Mutating a nanobody against a Bacillus GRAM domain-containing protein

A lone tyrosine stood out at this site on a GRAM domain-containing protein from Bacillus. Around it lay strands rich in isoleucine and leucine, a glycine-rich loop and a pair of glutamates. All structures and binding changes described here were computed by a model that judged predicted interfaces, and none was measured.

Target sequence: MGLKEQAMKDFQEKISSTECIQGMITTYYEIQNGVSGLVGIANANSTPVKGILAYTEQQLLFYSEILGNLPISLQIPYYQINKIKETKHVFALFKTFPAIAVFHQEQEIFTTLGNEEEFIRLQAFFEKIKLISTN

Starting nanobody: QVQLVESGGGLVQAGGSLRLSCAASGFTSRILPYYWYRQAPGKEREWVAAIAAETGTTRYADSVKGRFTISRDNAKNTVYLQMNSLKPEDTAVYYCNVIAQTPSGRLYAYWGQGTQVTVSA

Backbone model:
Amino acid sequence: MGLKEQAMKDFQEKISSTECIQGMITTYYEIQNGVSGLVGIANANSTPVKGILAYTEQQLLFYSEILGNLPISLQIPYYQINKIKETKHVFALFKTFPAIAVFHQEQEIFTTLGNEEEFIRLQAFFEKIKLISTN
Amino acid sequence: QVQLVESGGGLVQAGGSLRLSCAASGFTSRILPYYWYRQAPGKEREWVAAIAAETGTTRYADSVKGRFTISRDNAKNTVYLQMNSLKPEDTAVYYCNVIAQTPSGRLYAYWGQGTQVTVSA
């Protein structure tokens, strides 16, 4: 069973009966490093995880399976989003790629790891969300 | 404050065993999985094993199946990696990794500093 099929099952369990998935795209999500009490930590940046990003009338949804087939998901209602912008972000091994940052309480980073054609599609995905969430 | 501290690494002869520990402390977030990764000199970091914190479901990389066993002690927030039948190619720095989730659903990754395992021929 493919990642998109598993993501759709997860999303359908989480959206309301009147809510519809209006679009989906494959992207990479950066799990941010948490604050550690270890002094001088130069932890390797987290490797971005491949997943499915989707949107509805009310929210952004993300689904992935992290290594070991453990599912993870995010729900970000539009009313919690302050800003969506493009940025250049530093990832694992000090590689910098174009990314879309979604700001709510903190930032969520989505990227296509330098693939230009995929990034154009990711930009278009988020332009639709900006139109929906302009209120 | 959140800490992950690995221990149990060392020098061992091929065919020997080691048990690694990773003590997790200071977490106020829900721990989802524990992972072990390893990185040999000049190679990319590779996944070794995973255990789901709540269900105890385990997964292993093909290169270690049947030789390594991951386990956890919920009372101590500690994960273990029992490594048996060690081979020279198991030589690496071994890292503990945790993904935790806040009540708002935000995910955070935490990494330990690593512990060296060296397997001599």

Numbering runs sequentially along each chain rather than following an antibody scheme. At the start, the nanobody's CDR3 backbone was hydrogen bonded to that of target Q32 and G34. Its CDR1 rested against target I66, L67 and L70, and its N-terminus met the target loop from S36 to L38. Each mutant was made from, and compared with, the best design up to that point, called the baseline.

Mutant 1. Y to M at position 110, in CDR3, made predicted affinity fall, and the starting design remained the baseline. The tyrosine had lain against target G34, whereas the mutant could not be placed reliably. Glycine leaves the backbone exposed, and a flat ring may cover it better than a flexible methionine.

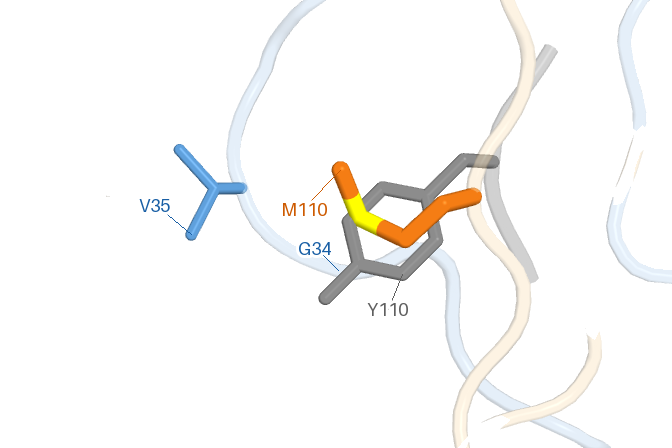
Y to M at position 110 near target G34 and V35, with the old side chain gray, the new one orange and target residues blue. The close-ups each come from a single predicted structure, whose polar contacts are dashed; the discussion ignores those that don't recur across predictions.

Mutant 2. L to Y at position 107, in CDR3, was predicted to boost binding, giving a new baseline. Leucine had reached only target I72. Tyrosine extended across I72, S73 and L74 and hydrogen bonded to the S73 backbone. A large ring with a polar tip probably suited this mostly hydrophobic strand, outweighing some contacts lost at the nanobody's N-terminus.

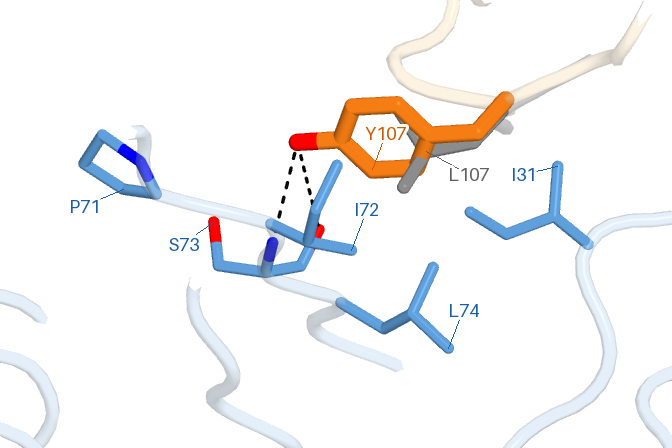
L to Y at position 107, with target I31, I72, S73 and L74.

Mutant 3. P to N at position 33, in CDR1, together with I to V at position 99, in CDR3, ranked far lower and was discarded. Proline had touched target I66, L67 and L70, and isoleucine had touched target I31. The mutant yielded no trustworthy complex. Either a polar amide on a greasy patch or a shorter reach toward I31 could have been responsible.

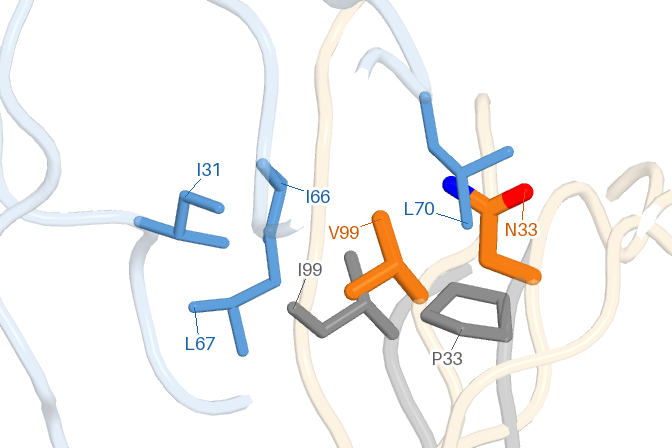
P to N at position 33 and I to V at position 99, with target I31, I66, L67 and L70.

Mutant 4. With L to Y at position 32 and Y to F at position 35, both in CDR1, predicted affinity fell, so the baseline stood. The new tyrosine settled against target L70, which leucine had only grazed, while residue 35 shifted from target L67 to I66. These contacts offered no clear explanation, and neither mutation could be blamed individually.

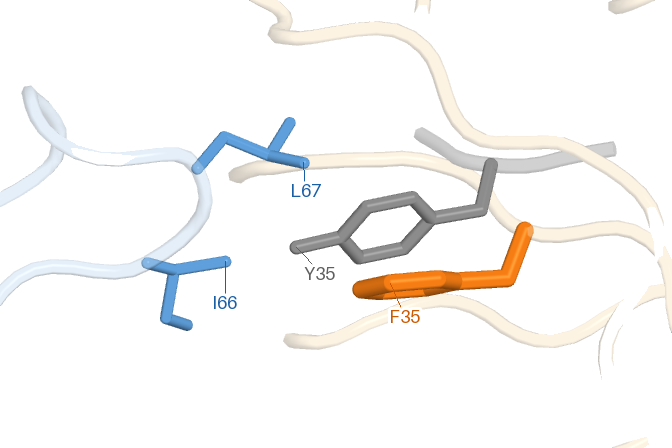
Y to F at position 35, with target I66 and L67.

Mutant 5. R to S at position 106, in CDR3, raised predicted affinity and was carried forward. Arginine had formed salt bridges with target E106 and E108, and serine hydrogen bonded to the same glutamates. Nanobody S104 also gained a hydrogen bond to target E106, and nanobody Y107 reached target I31. The smaller residue may have let the loop settle closer, which apparently mattered more than pairing charges.

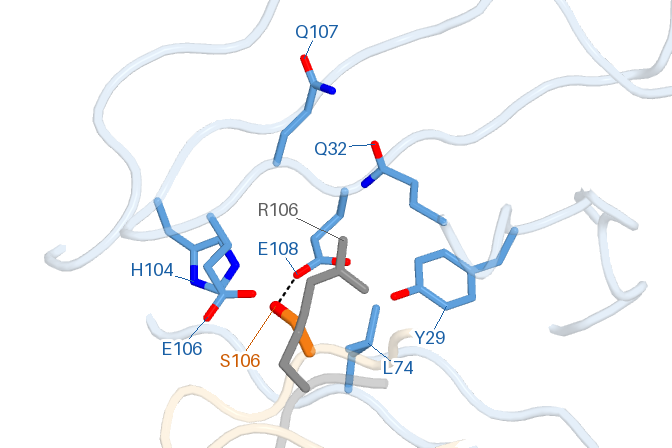
R to S at position 106, with target H104, E106, Q107 and E108.

Mutant 6. Y to F at position 108 plus A to G at position 109, both in CDR3, left predicted affinity about level, and neither was kept. Phenylalanine still covered target Q32, G34 and E106, but the hydrogen bonds to E106 from nanobody residues 104, 106 and 108 disappeared. Glycine preserved the backbone pairing with target Q32 and G34, which needs no side chain.

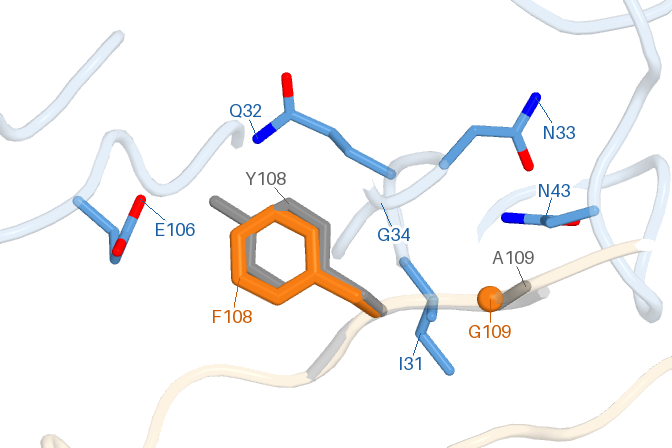
Y to F at position 108 and A to G at position 109, with target Q32, G34 and E106.

Mutant 7. Y to W at position 110 ranked about the same, so tyrosine stayed. Tryptophan kept the contact with target G34 but lost the one with V35. Set beside the methionine result, this suggested that an aromatic face mattered here more than the exact ring.

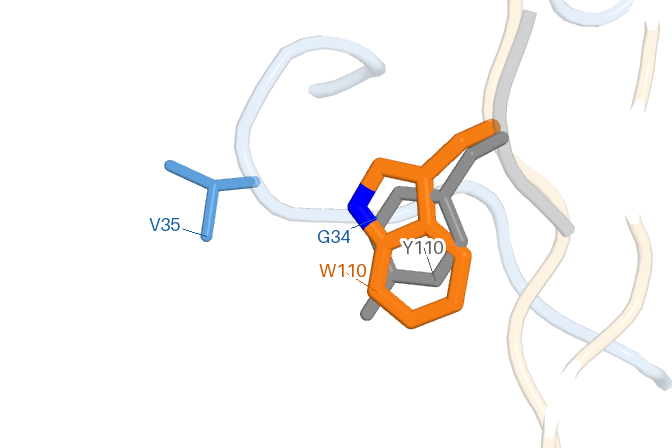
Y to W at position 110, with target G34 and V35.

Mutant 8. L to F at position 32 with Y to R at position 35 was predicted to diminish binding sharply and was dropped. Phenylalanine lost leucine's contact with target L70, and arginine, like the tyrosine before it, only brushed target I66 and L67. Nanobody P33 came away from I66, and CDR2 residues A50 and R59 stopped resting on L67. Extra bulk or a charge beside this hydrophobic patch may have disturbed the fit.

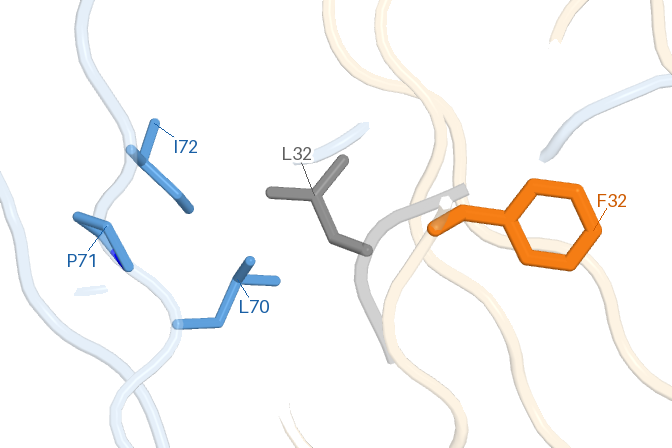
L to F at position 32, with target L70, P71 and I72.

Mutant 9. Y to V at position 107 ranked lower, leaving the baseline in place. Valine still touched target Y29, I31 and I72, and its backbone hydrogen bonded to Y29 and Q32. However, it lost target S73 and L74, including the hydrogen bond to the S73 backbone. It was probably too short to span the surface that tyrosine had covered.

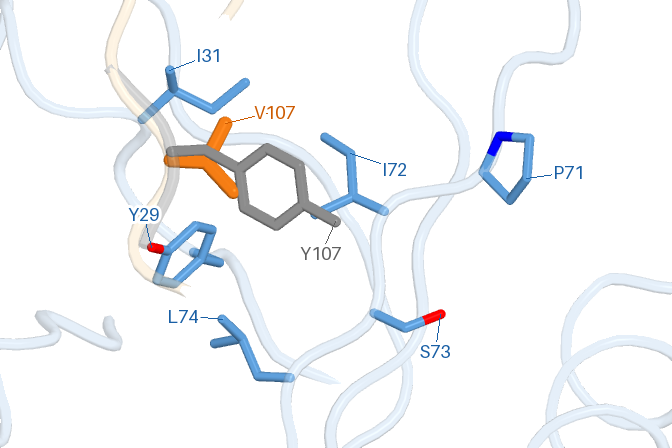
Y to V at position 107, with target Y29, I31, I72, S73 and L74.

Mutant 10. After P to V at position 33 and A to S at position 109, predicted affinity rose, and both mutations entered the baseline. Valine only skimmed target I66, L67 and L70, where proline had sat against I66 and L70. Serine made the same backbone bonds to target Q32 and G34 as alanine. The contacts did not account for the gain, and neither mutation was tested alone.

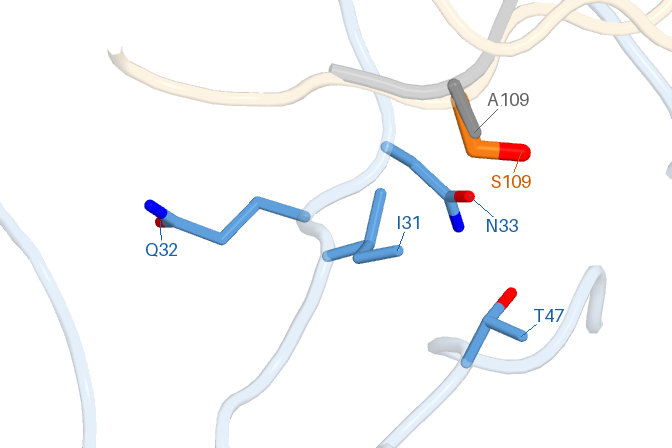
A to S at position 109, with target I31, Q32, N33 and T47.

Mutant 11. S to G at position 106 made no clear difference to predicted binding and was not adopted. Serine's hydrogen bond to target E108 gave way to one from the glycine backbone to target E106. Smallness therefore seemed more important at this position than the hydroxyl.

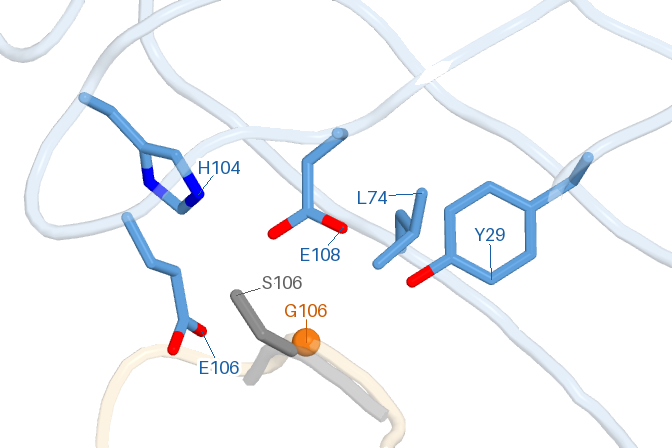
S to G at position 106, with target H104, E106 and E108.

Mutant 12. A to T at position 100 and Y to K at position 108, both in CDR3, ranked level with the baseline, which was retained. Residue 100 had no lasting contact with the target in either form. Lysine lay along target Q32 and G34 and replaced tyrosine's hydrogen bond to target E106 with a salt bridge. Pairing charges brought no evident benefit, perhaps because water competes well for them.

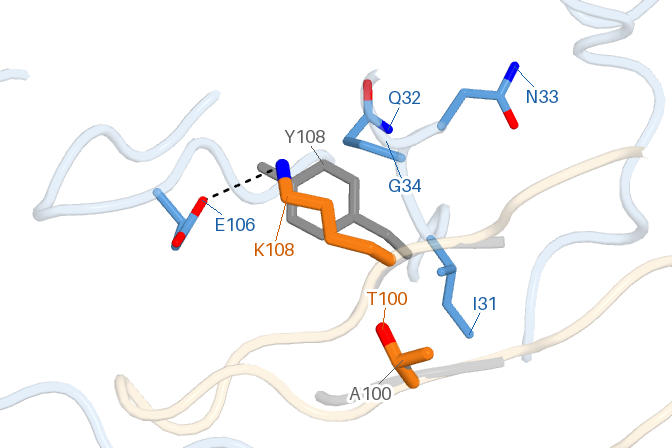
Y to K at position 108 and A to T at position 100, with target Q32, G34 and E106.

Mutant 13. Predicted affinity held steady with S to A at position 104, in CDR3, and serine was kept. Alanine gave up the hydrogen bond to target E106 but nestled against target Q105 and E106. Either the bond was worth little or the new packing made up for it.

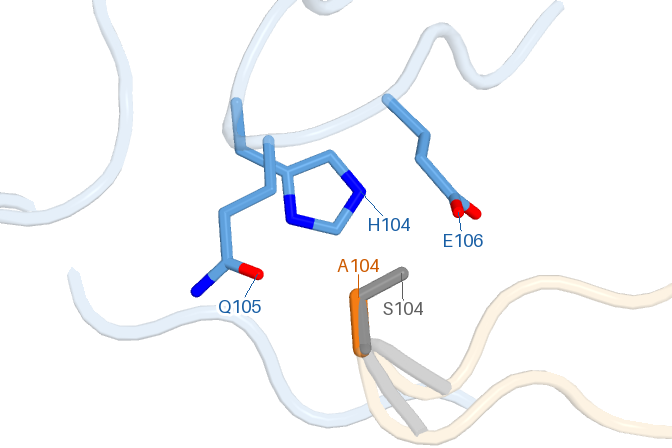
S to A at position 104, with target H104, Q105 and E106.

Mutant 14. Y to S at position 108 also ranked about the same and was set aside. Tyrosine had covered target Q32, G34 and E106, whereas serine made only glancing contact with target I31, Q32 and G34. Despite its broad contacts, the ring apparently contributed little, consistent with the phenylalanine and lysine mutants.

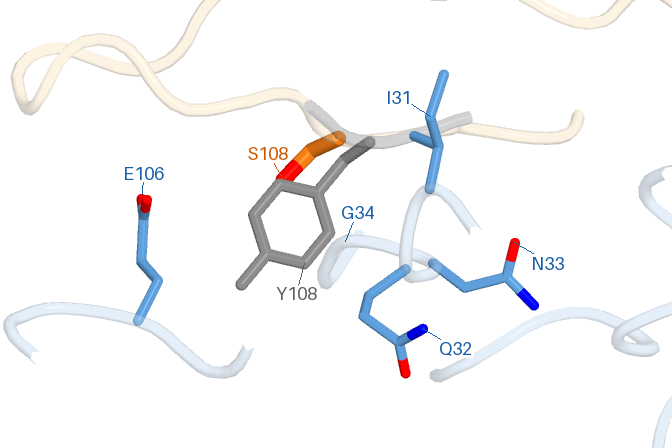
Y to S at position 108, with target I31, Q32, G34 and E106.

Mutant 15. L to I at position 32 with T to S at position 102, in CDR3, left predicted binding essentially unchanged, and the baseline stayed. Isoleucine rested on target L70, where leucine had lightly touched L70 and I72. Residue 102 remained at the fringe of target E106. Both mutations preserved the local chemistry, which likely explained the tolerance.

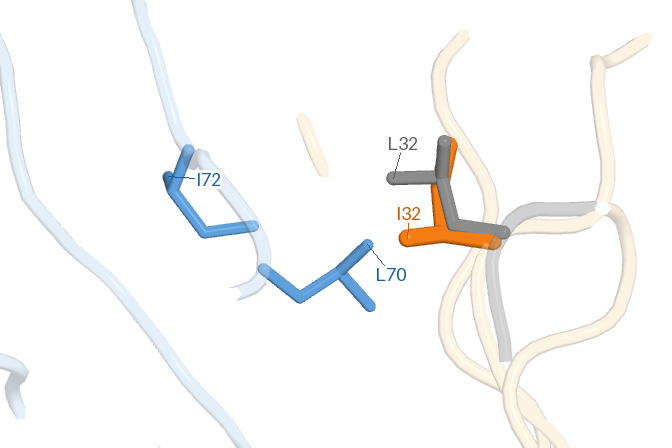
L to I at position 32, with target L70 and I72.

Mutant 16. Y to N at position 107 was predicted to diminish binding and was rejected. Asparagine kept the hydrogen bond to the target S73 backbone and added bonds to target Y29 and Q32, but lost touch with target I31 and L74. Hydrogen bonding apparently could not replace the ring's hydrophobic coverage.

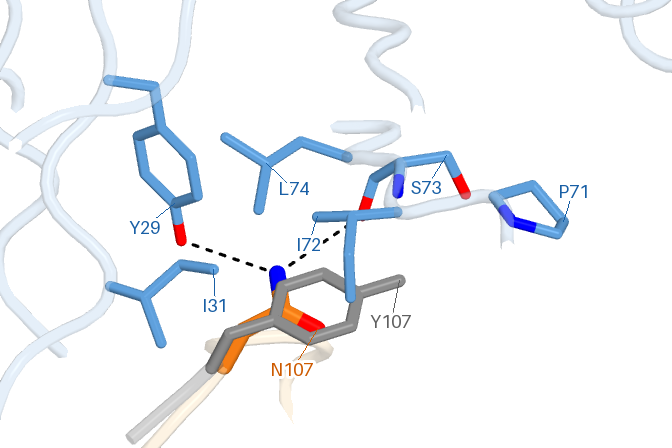
Y to N at position 107, with target Y29, I31, I72, S73 and L74.

Mutant 17. With S to N at position 106, predicted affinity fell, so serine remained. Asparagine touched target E106 and hydrogen bonded to target E108 just as serine had, so its own contacts did not explain the drop. Nearby, nanobody S104 lost its bond to E106 and nanobody Y107 left target Y29. As with arginine, the extra bulk may have displaced the loop.

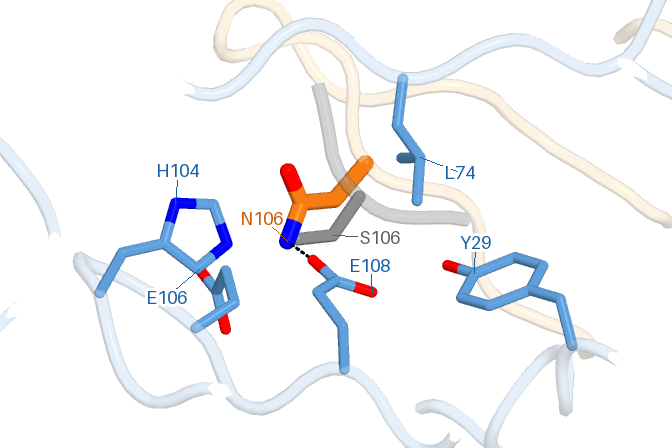
S to N at position 106, with target Y29, E106 and E108.

Mutant 18. Y to G at position 107 ranked far lower and was not kept. The glycine backbone hydrogen bonded to target Y29 and Q32, but all the side-chain packing across target Y29, I31, I72, S73 and L74 vanished. Nanobody S104 and Y108 also lost their bonds to target E106. Removing the ring probably left the hydrophobic surface bare, and glycine may have loosened the loop too.

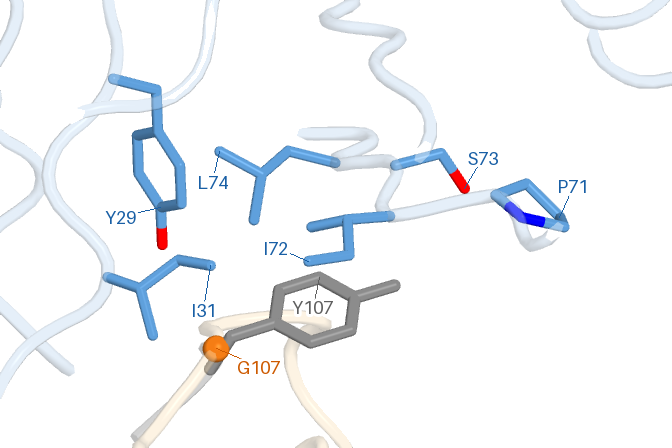
Y to G at position 107, with target Y29, I31, I72, S73 and L74.

The best design overall was mutant 10, which ranked far higher than the start and had a confidently predicted interface. It carried P to V at position 33, R to S at position 106, L to Y at position 107 and A to S at position 109.

Final nanobody: QVQLVESGGGLVQAGGSLRLSCAASGFTSRILVYYWYRQAPGKEREWVAAIAAETGTTRYADSVKGRFTISRDNAKNTVYLQMNSLKPEDTAVYYCNVIAQTPSGSYYSYWGQGTQVTVSA

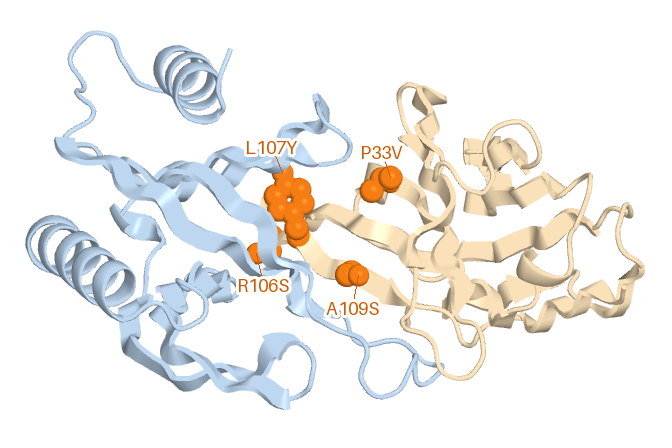
The final complex, with the target pale blue, the nanobody pale orange and side chains that differ from the start as orange spheres.

For this target, the predictions favored a CDR3 anchored by tyrosine at position 107, spanning target Y29, I31, I72, S73 and L74. Every smaller residue tried there ranked lower. Beside it, position 106 did best with serine or glycine, even though it faced glutamates. Position 109 paired with target Q32 and G34 through its backbone and accepted small residues, and position 110 favored an aromatic ring over target G34. Positions 104 and 108 tolerated the substitutions tried.

On the hydrophobic patch at target I66, L67 and L70, the favored combination was leucine or isoleucine at nanobody position 32, valine at 33 and tyrosine at 35, with isoleucine at 99 against target I31. That evidence was less certain because it came entirely from paired mutations. The predictions argued against aromatic bulk at 32 combined with replacing tyrosine 35, and more directly against enlarging residue 106 or removing the ring at 107 or 110.